# Reading a minibinder's interface with ribosomal protein L17

An isoleucine on a strand of bacterial 50S ribosomal protein L17 sits at the centre of the site studied here. Our starting design, a 68-residue minibinder, pairs its third strand with that strand and lays its second helix alongside.

Target sequence: MRHRKKGRRLGRFSSEKNALMRNLLTSLFKYESVITTEAKAKELIPVAEKVISIARKQDINAIRRVSGIIYEKEVASKIFSSTDLFRKESGHFHVYKLGVRQGDGAPLVKIALIK

Starting binder: MSEIEEMKELFKDYPDVEVEPYPGLPEPGFFEVTRGEITVPVLDIPNPDREMMERIAEAIRKHFYENQ

Predicted structure:
Amino acid sequence: MRHRKKGRRLGRFSSEKNALMRNLLTSLFKYESVITTEAKAKELIPVAEKVISIARKQDINAIRRVSGIIYEKEVASKIFSSTDLFRKESGHFHVYKLGVRQGDGAPLVKIALIK
Amino acid sequence: MSEIEEMKELFKDYPDVEVEPYPGLPEPGFFEVTRGEITVPVLDIPNPDREMMERIAEAIRKHFYENQ
Repeated sequence: MRHRKKGRRLGRFSSEKNALMRNLLTSLFKYESVITTEAKAKELIPVAEKVISIARKQDINAIRRVSGIIYEKEVASKIFSSTDLFRKESGHFHVYKLGVRQGDGAPLVKIALIK
Repeated sequence: MSEIEEMKELFKDYPDVEVEPYPGLPEPGFFEVTRGEITVPVLDIPNPDREMMERIAEAIRKHFYENQ
């Protein structure tokens, strides 16, 4: 049973890391354009796409699930009312590379929500 | 100087731009830059050097002034 859950393994998210992810997701949907590292973007985008997929169902279970992820009520409401998001199943974010530091390279990106 | 103070210096010639701590997470590596109704948050960027800060500022200026 526990190995069957490998895609949701414990240790991926401490309570502090889960809180960080929820803040990043809330900010991405609130502002629709954010700057962060490429590594963080690679973590963030799949989860953000899943939030949109859940919201597409538009039922009370979807509302409860999204509200459990997105901190701000107004942002959660914005997601459900943004019907343009639901015309396609994925590909809602574009990543613009902003460059790297010379030598050790922490790649920077801008993530933009594409409706 | 702090990340916020450095970003403010990079926008010193842009009096319509404000740089503020990220609300709800006033930690290093988190801040937001606002022009009028448009906000670009900068999230979880560890230990930015000057070159990174300049690239961030340029991306934000493009976002503010080239998407009109």

All structures and outcomes here come from computation, with no experimental measurement. Every change is in the binder, and each mutant is built on and compared with the baseline, the best design so far.

## Mutant 1

Problem: Loop residue L25 rests on target N23, loop residue I45 on target I35, T36 and L108, and H63 in the second helix grazes target S33 and K110. How would you describe the predicted impact of L25M, I45V and H63T on binding?

Solution: Strongly positive, and this becomes the baseline. M25 keeps target N23, V45 gives up only target I35, and T63 hydrogen-bonds to target K110. That bond may help, but the three changes share the credit.

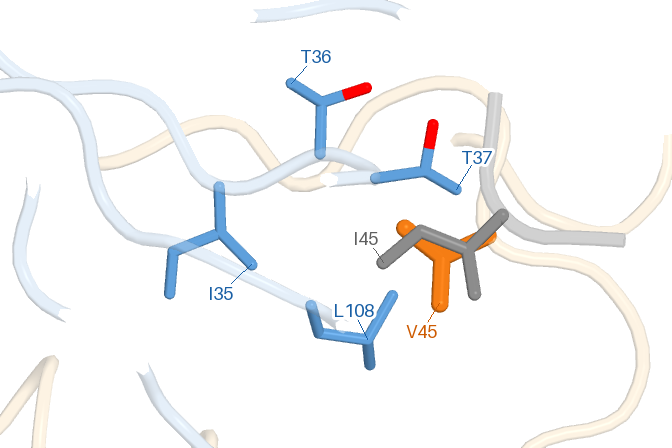
I45V beside target I35, T36, T37 and L108, with the old side chain gray, the new one orange and target residues blue. Throughout, dashed lines are the polar contacts of just the one model drawn; a bond that most other predictions lack is treated as absent in the text.

## Mutant 2

Problem: M25 touches target N23, while in the second helix R55 hydrogen-bonds to target L98's backbone and T63 to target K110. Are M25G, R55K and T63E expected to improve binding, or are they a liability?

Solution: A predicted liability. E63 forms a salt bridge with target K110, but G25 loses contact and K55 merely rests on target G99. The losses plausibly outweigh the new charge pair.

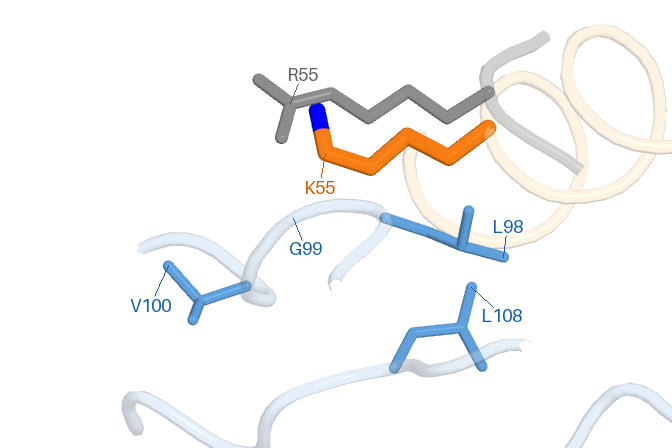
R55K near target L98, G99, V100 and L108.

## Mutant 3

Problem: L43 in the third strand contacts target L24, loop residue P46 bonds through its backbone to target R101, and I56 in the second helix contacts target I35 and L108. Is this binder improved by L43V, P46Q and I56F?

Solution: It appears not; predicted binding worsens sharply. V43 and F56 keep their partners, but Q46 disengages. Proline's rigidity may have held the loop against target R101.

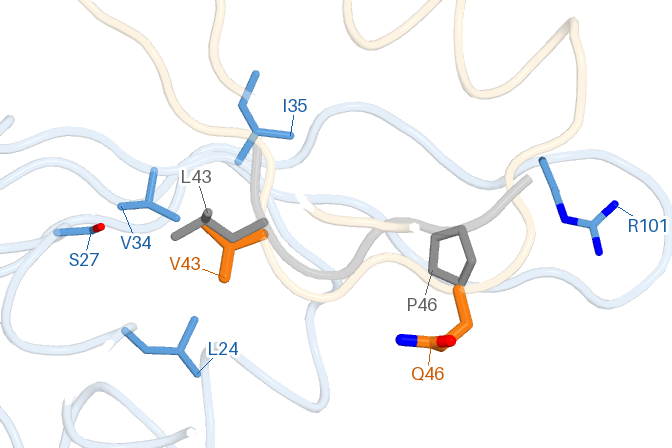
L43V and P46Q with target L24, S27, V34, I35 and R101.

## Mutant 4

Problem: E5 in the first helix has no stable target contact, and loop residue P48 brushes target R101. What's the modelled binding outcome of E5D and P48L?

Solution: A predicted improvement, so both enter the baseline. D5 stays uninvolved and L48 only brushes target L108, but binder M52 gains target L98, and binder A59 a backbone hydrogen bond to target K110. The second helix may settle differently.

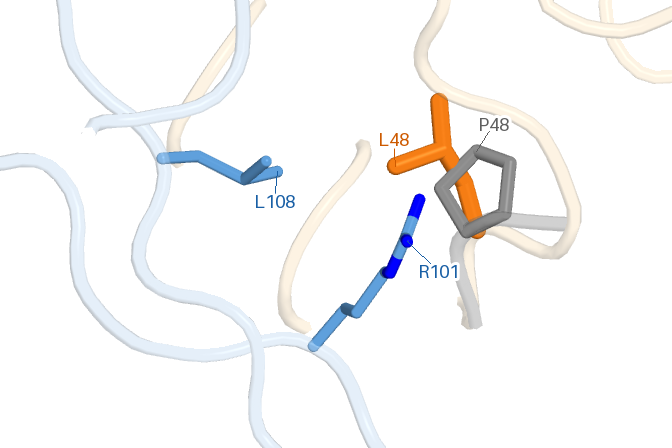
P48L near target R101 and L108.

## Mutant 5

Problem: P46 bonds to target R101, and M52 in the second helix spans target L98, G99, V100 and L108. Is the interaction likely to be reinforced by P46D and M52F?

Solution: No, likely badly undermined. D46 makes no lasting contact despite its charge, and F52 trades target L98 for R101. Losing proline, or replacing pliable methionine with a rigid ring, could be responsible.

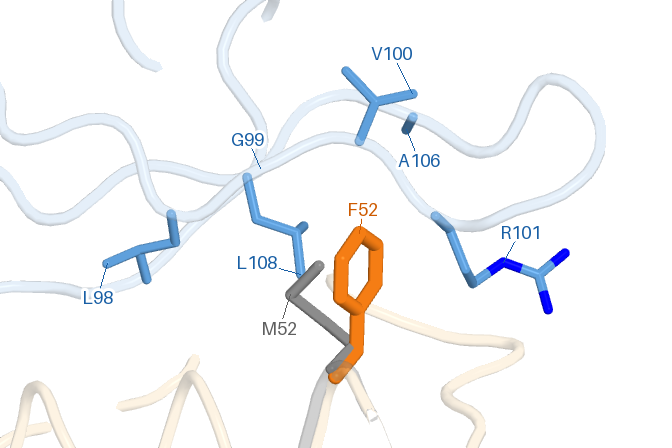
M52F among target L98, G99, V100, R101 and L108.

## Mutant 6

Problem: Loop residue E27 has no stable target contact. Is predicted binding preserved, improved or reduced following E27R?

Solution: Reduced, in the model. R27 makes no contact either, and contacts elsewhere shift both ways, leaving the cause unclear. Added positive charge may suit this basic target poorly.

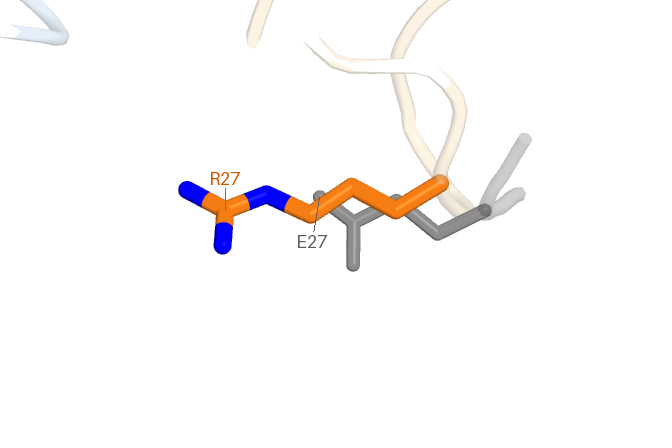
E27R, with no target residue close enough to draw.

## Mutant 7

Problem: Loop residue D16 also lies off the interface. How would you describe the predicted impact of D16E?

Solution: Negligible, most likely, so the baseline stands. E16 keeps the charge and remains out of contact, which probably explains the indifference.

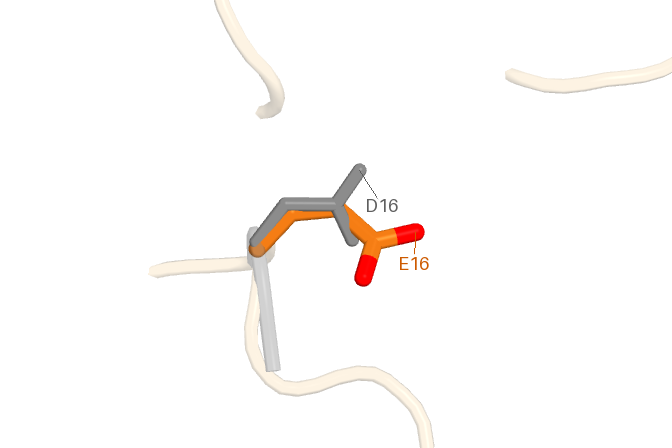
D16E, with no target residue near enough to show.

## Mutant 8

Problem: In the third strand, T39 contacts target Y31 and L43 contacts target L24; R55 bonds to target L98's backbone. Are T39I, L43E and R55Q expected to improve binding, or are they a liability?

Solution: A serious predicted liability. I39 keeps its partner and E43 gains a hydrogen bond to target S27, but Q55 loses the bond to target L98. Placing a carboxylate against nonpolar target L24 and V34 is probably also costly.

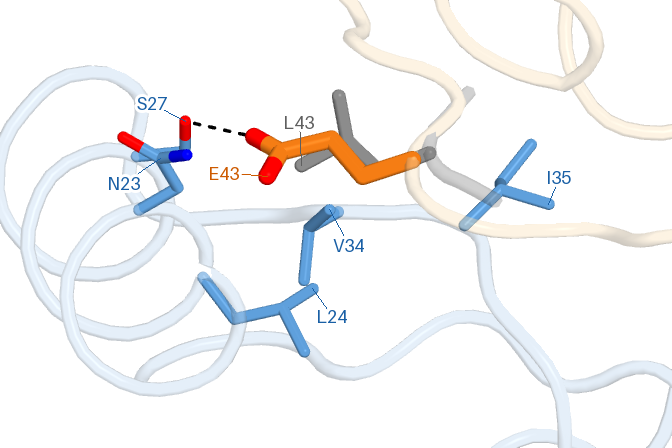
L43E beside target N23, L24, S27, V34 and I35.

## Mutant 9

Problem: Loop residues N47 and L48 only skim target R101 and L108, respectively. Is this binder improved by N47A and L48A?

Solution: It appears not; predicted binding falls steeply. Both alanines skim target R101, while binder A59 and Q68 lose backbone bonds to target K110. This loop may help position the helix that follows it.

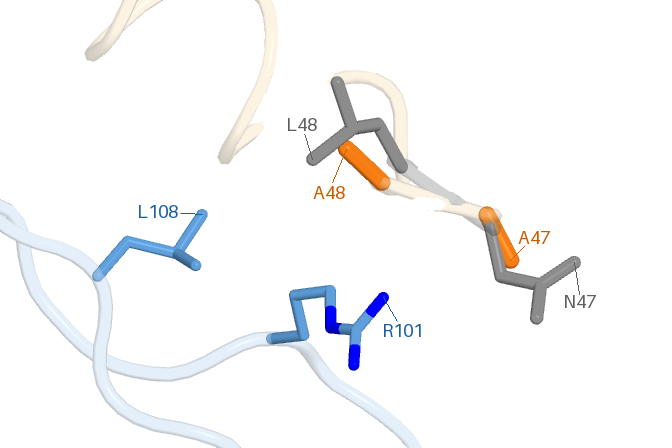
N47A and L48A near target R101 and L108.

## Mutant 10

Problem: V40 in the third strand leans on target I35. What's the modelled binding outcome of V40S?

Solution: A large predicted reduction. S40 leaves target I35, and several other contacts lapse. This single change shows that the position matters, probably because valine both favors a strand and supplies nonpolar cover.

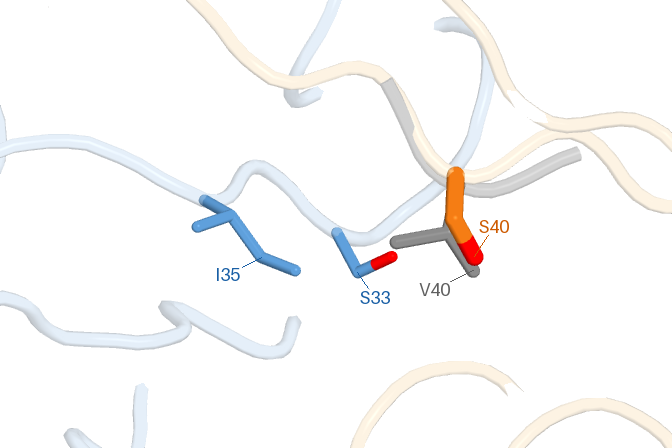
V40S beside target S33 and I35.

## Mutant 11

Problem: In the second helix, I56 contacts target I35, and A59 contacts target L98 and bonds to target K110. Is the interaction likely to be reinforced by I56V and A59V?

Solution: No, likely severely undermined. Both valines keep the nonpolar partners, but binder residues 59 and 68 lose their bonds to target K110. Valine's poor helix preference and altered size may disturb a close fit.

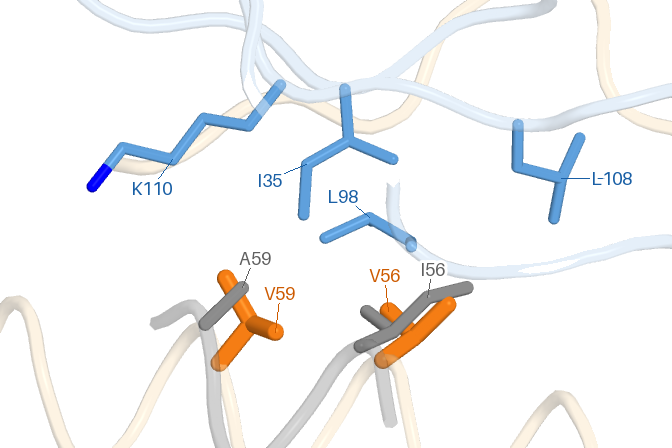
I56V and A59V facing target I35, L98, L108 and K110.

## Mutant 12

Problem: The binder's loop residue G24 has no stable target contact. Is predicted binding preserved, improved or reduced following G24P?

Solution: Improved, in the model, and G24P joins the baseline. P24 only grazes target N23, but binder Y22 gains a hydrogen bond to that residue's backbone and binder M25 reaches target L20. Proline plausibly stiffens the loop in a useful shape.

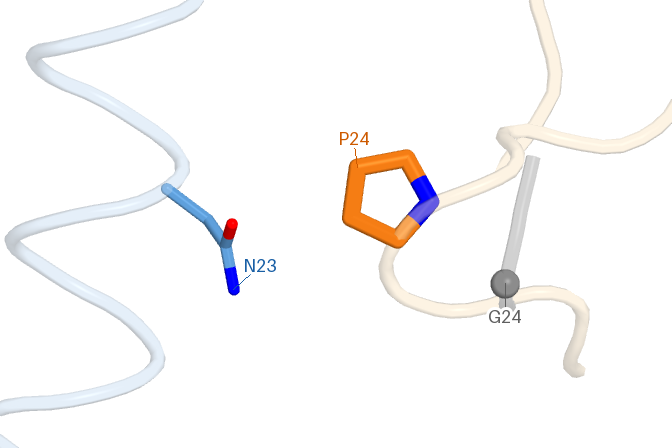
G24P next to target N23.

## Mutant 13

Problem: Loop residue D44 touches target L20 and forms a salt bridge with target K40; A59 contacts target L98. How would you describe the predicted impact of D44E and A59P?

Solution: Strongly negative, most likely. E44 keeps the salt bridge but loses target L20, and P59 still meets target L98. Proline, lacking a backbone NH, may distort the helix.

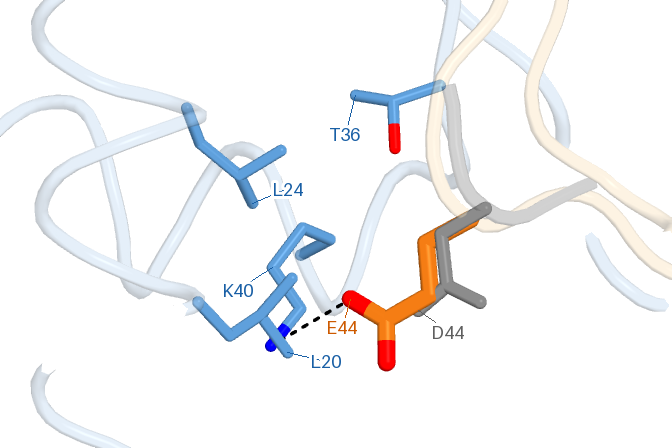
D44E with target L20, L24, T36 and K40.

## Mutant 14

Problem: E32 in the second strand brushes target Y31, and L48 brushes target R101 and L108. Are E32D and L48F expected to improve binding, or are they a liability?

Solution: A predicted liability. D32 touches as lightly as before, F48 loses contact, and binder M52 slips off target L98. The ring may fit this loop less well than leucine.

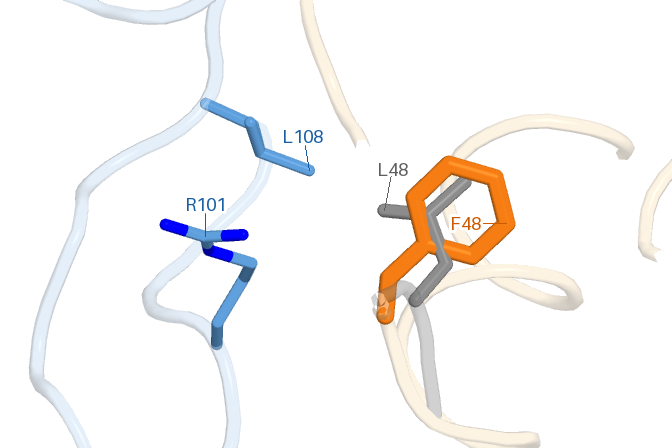
L48F near target R101 and L108.

## Mutant 15

Problem: Loop residue Y22 hydrogen-bonds to target N23 and S27 and lies against the latter. T39 contacts target Y31, and strand neighbor P41 contacts target Y31 and V34. Is this binder improved by Y22Q, T39S and P41A?

Solution: It appears not; predicted binding worsens greatly. Q22 keeps only the bond to target S27, S39 keeps target Y31, and A41 loses target V34 while adding a backbone bond to target S33. Smaller side chains probably sacrifice too much packing.

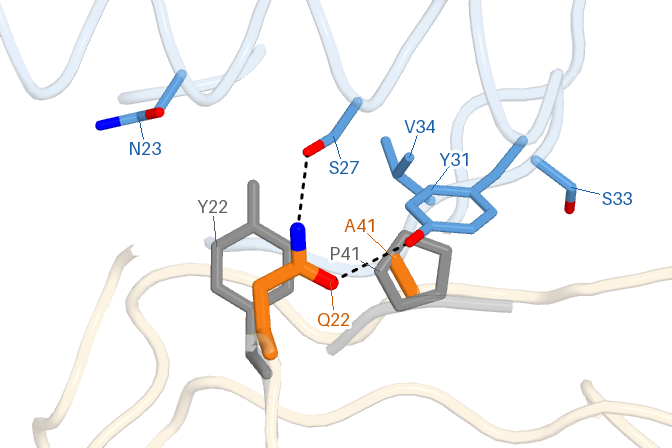
Y22Q and P41A with target N23, S27, Y31, S33 and V34.

## Mutant 16

Problem: Y22 engages target N23 and S27, and I60 in the second helix contacts target I35. What's the modelled binding outcome of Y22I and I60F?

Solution: A large predicted reduction. F60 still meets target I35, but I22, with neither ring nor hydroxyl, disengages, and binder M25 loses target L20 and N23. Tyrosine may anchor this loop, though F60 could also contribute to the loss.

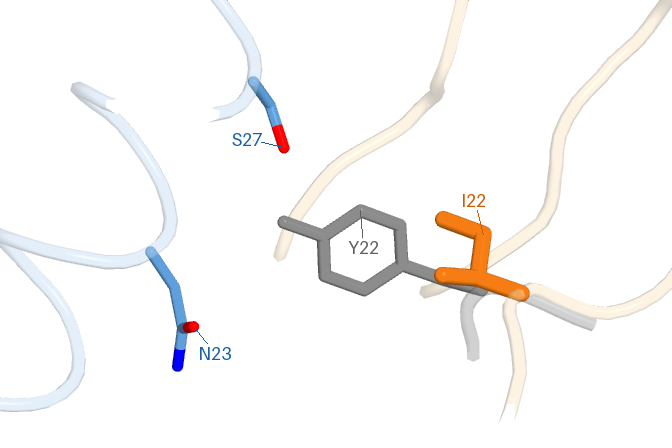
Y22I near target N23 and S27.

## Mutant 17

Problem: Helical residues K8 and K62 have no stable target contact, and E32 brushes target Y31. Is the interaction likely to be reinforced by K8R, E32Q and K62E?

Solution: No, likely undermined. The new residues engage no differently, and binder Q68 loses its backbone bond to target K110. The contacts offer little explanation.

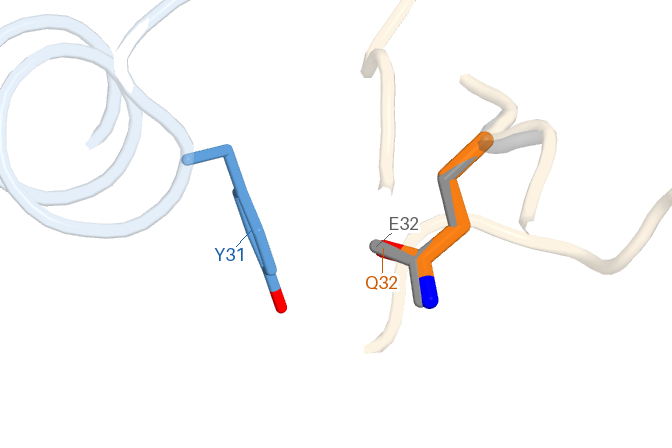
E32Q beside target Y31.

## What the predictions favor

The best design is mutant 12, carrying E5D, G24P, L25M, I45V, P48L and H63T. It is predicted to bind far better than the start, with a confidently modelled interface.

Final binder: MSEIDEMKELFKDYPDVEVEPYPPMPEPGFFEVTRGEITVPVLDVPNLDREMMERIAEAIRKTFYENQ

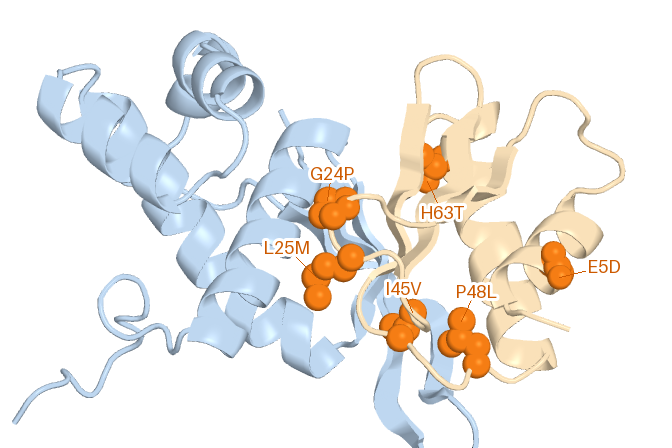
The final complex, with the target pale blue, the binder pale orange and side chains that differ from the start as orange spheres.

The predictions favor a strand whose P41 and L43 pair by backbone hydrogen bonds with target I35, and nonpolar V40, V42, I56 and I60 around that isoleucine. Binder L43 covers target L24 and V34, while flexible M52 and small A59 meet target L98.

Around this core, they favor polar groups with specific partners: Y22 with target N23 and S27, acidic D44 with target K40, R55 with target L98's backbone and T63 with target K110. Proline appears to suit binder loop positions 24 and 46, and leucine position 48.

The models argue against serine at binder position 40 and arginine at 27. On weaker evidence from combined changes, they also disfavor charge at 43, replacing Y22 or P46, and aromatic rings, valine or proline on the second helix's nonpolar face.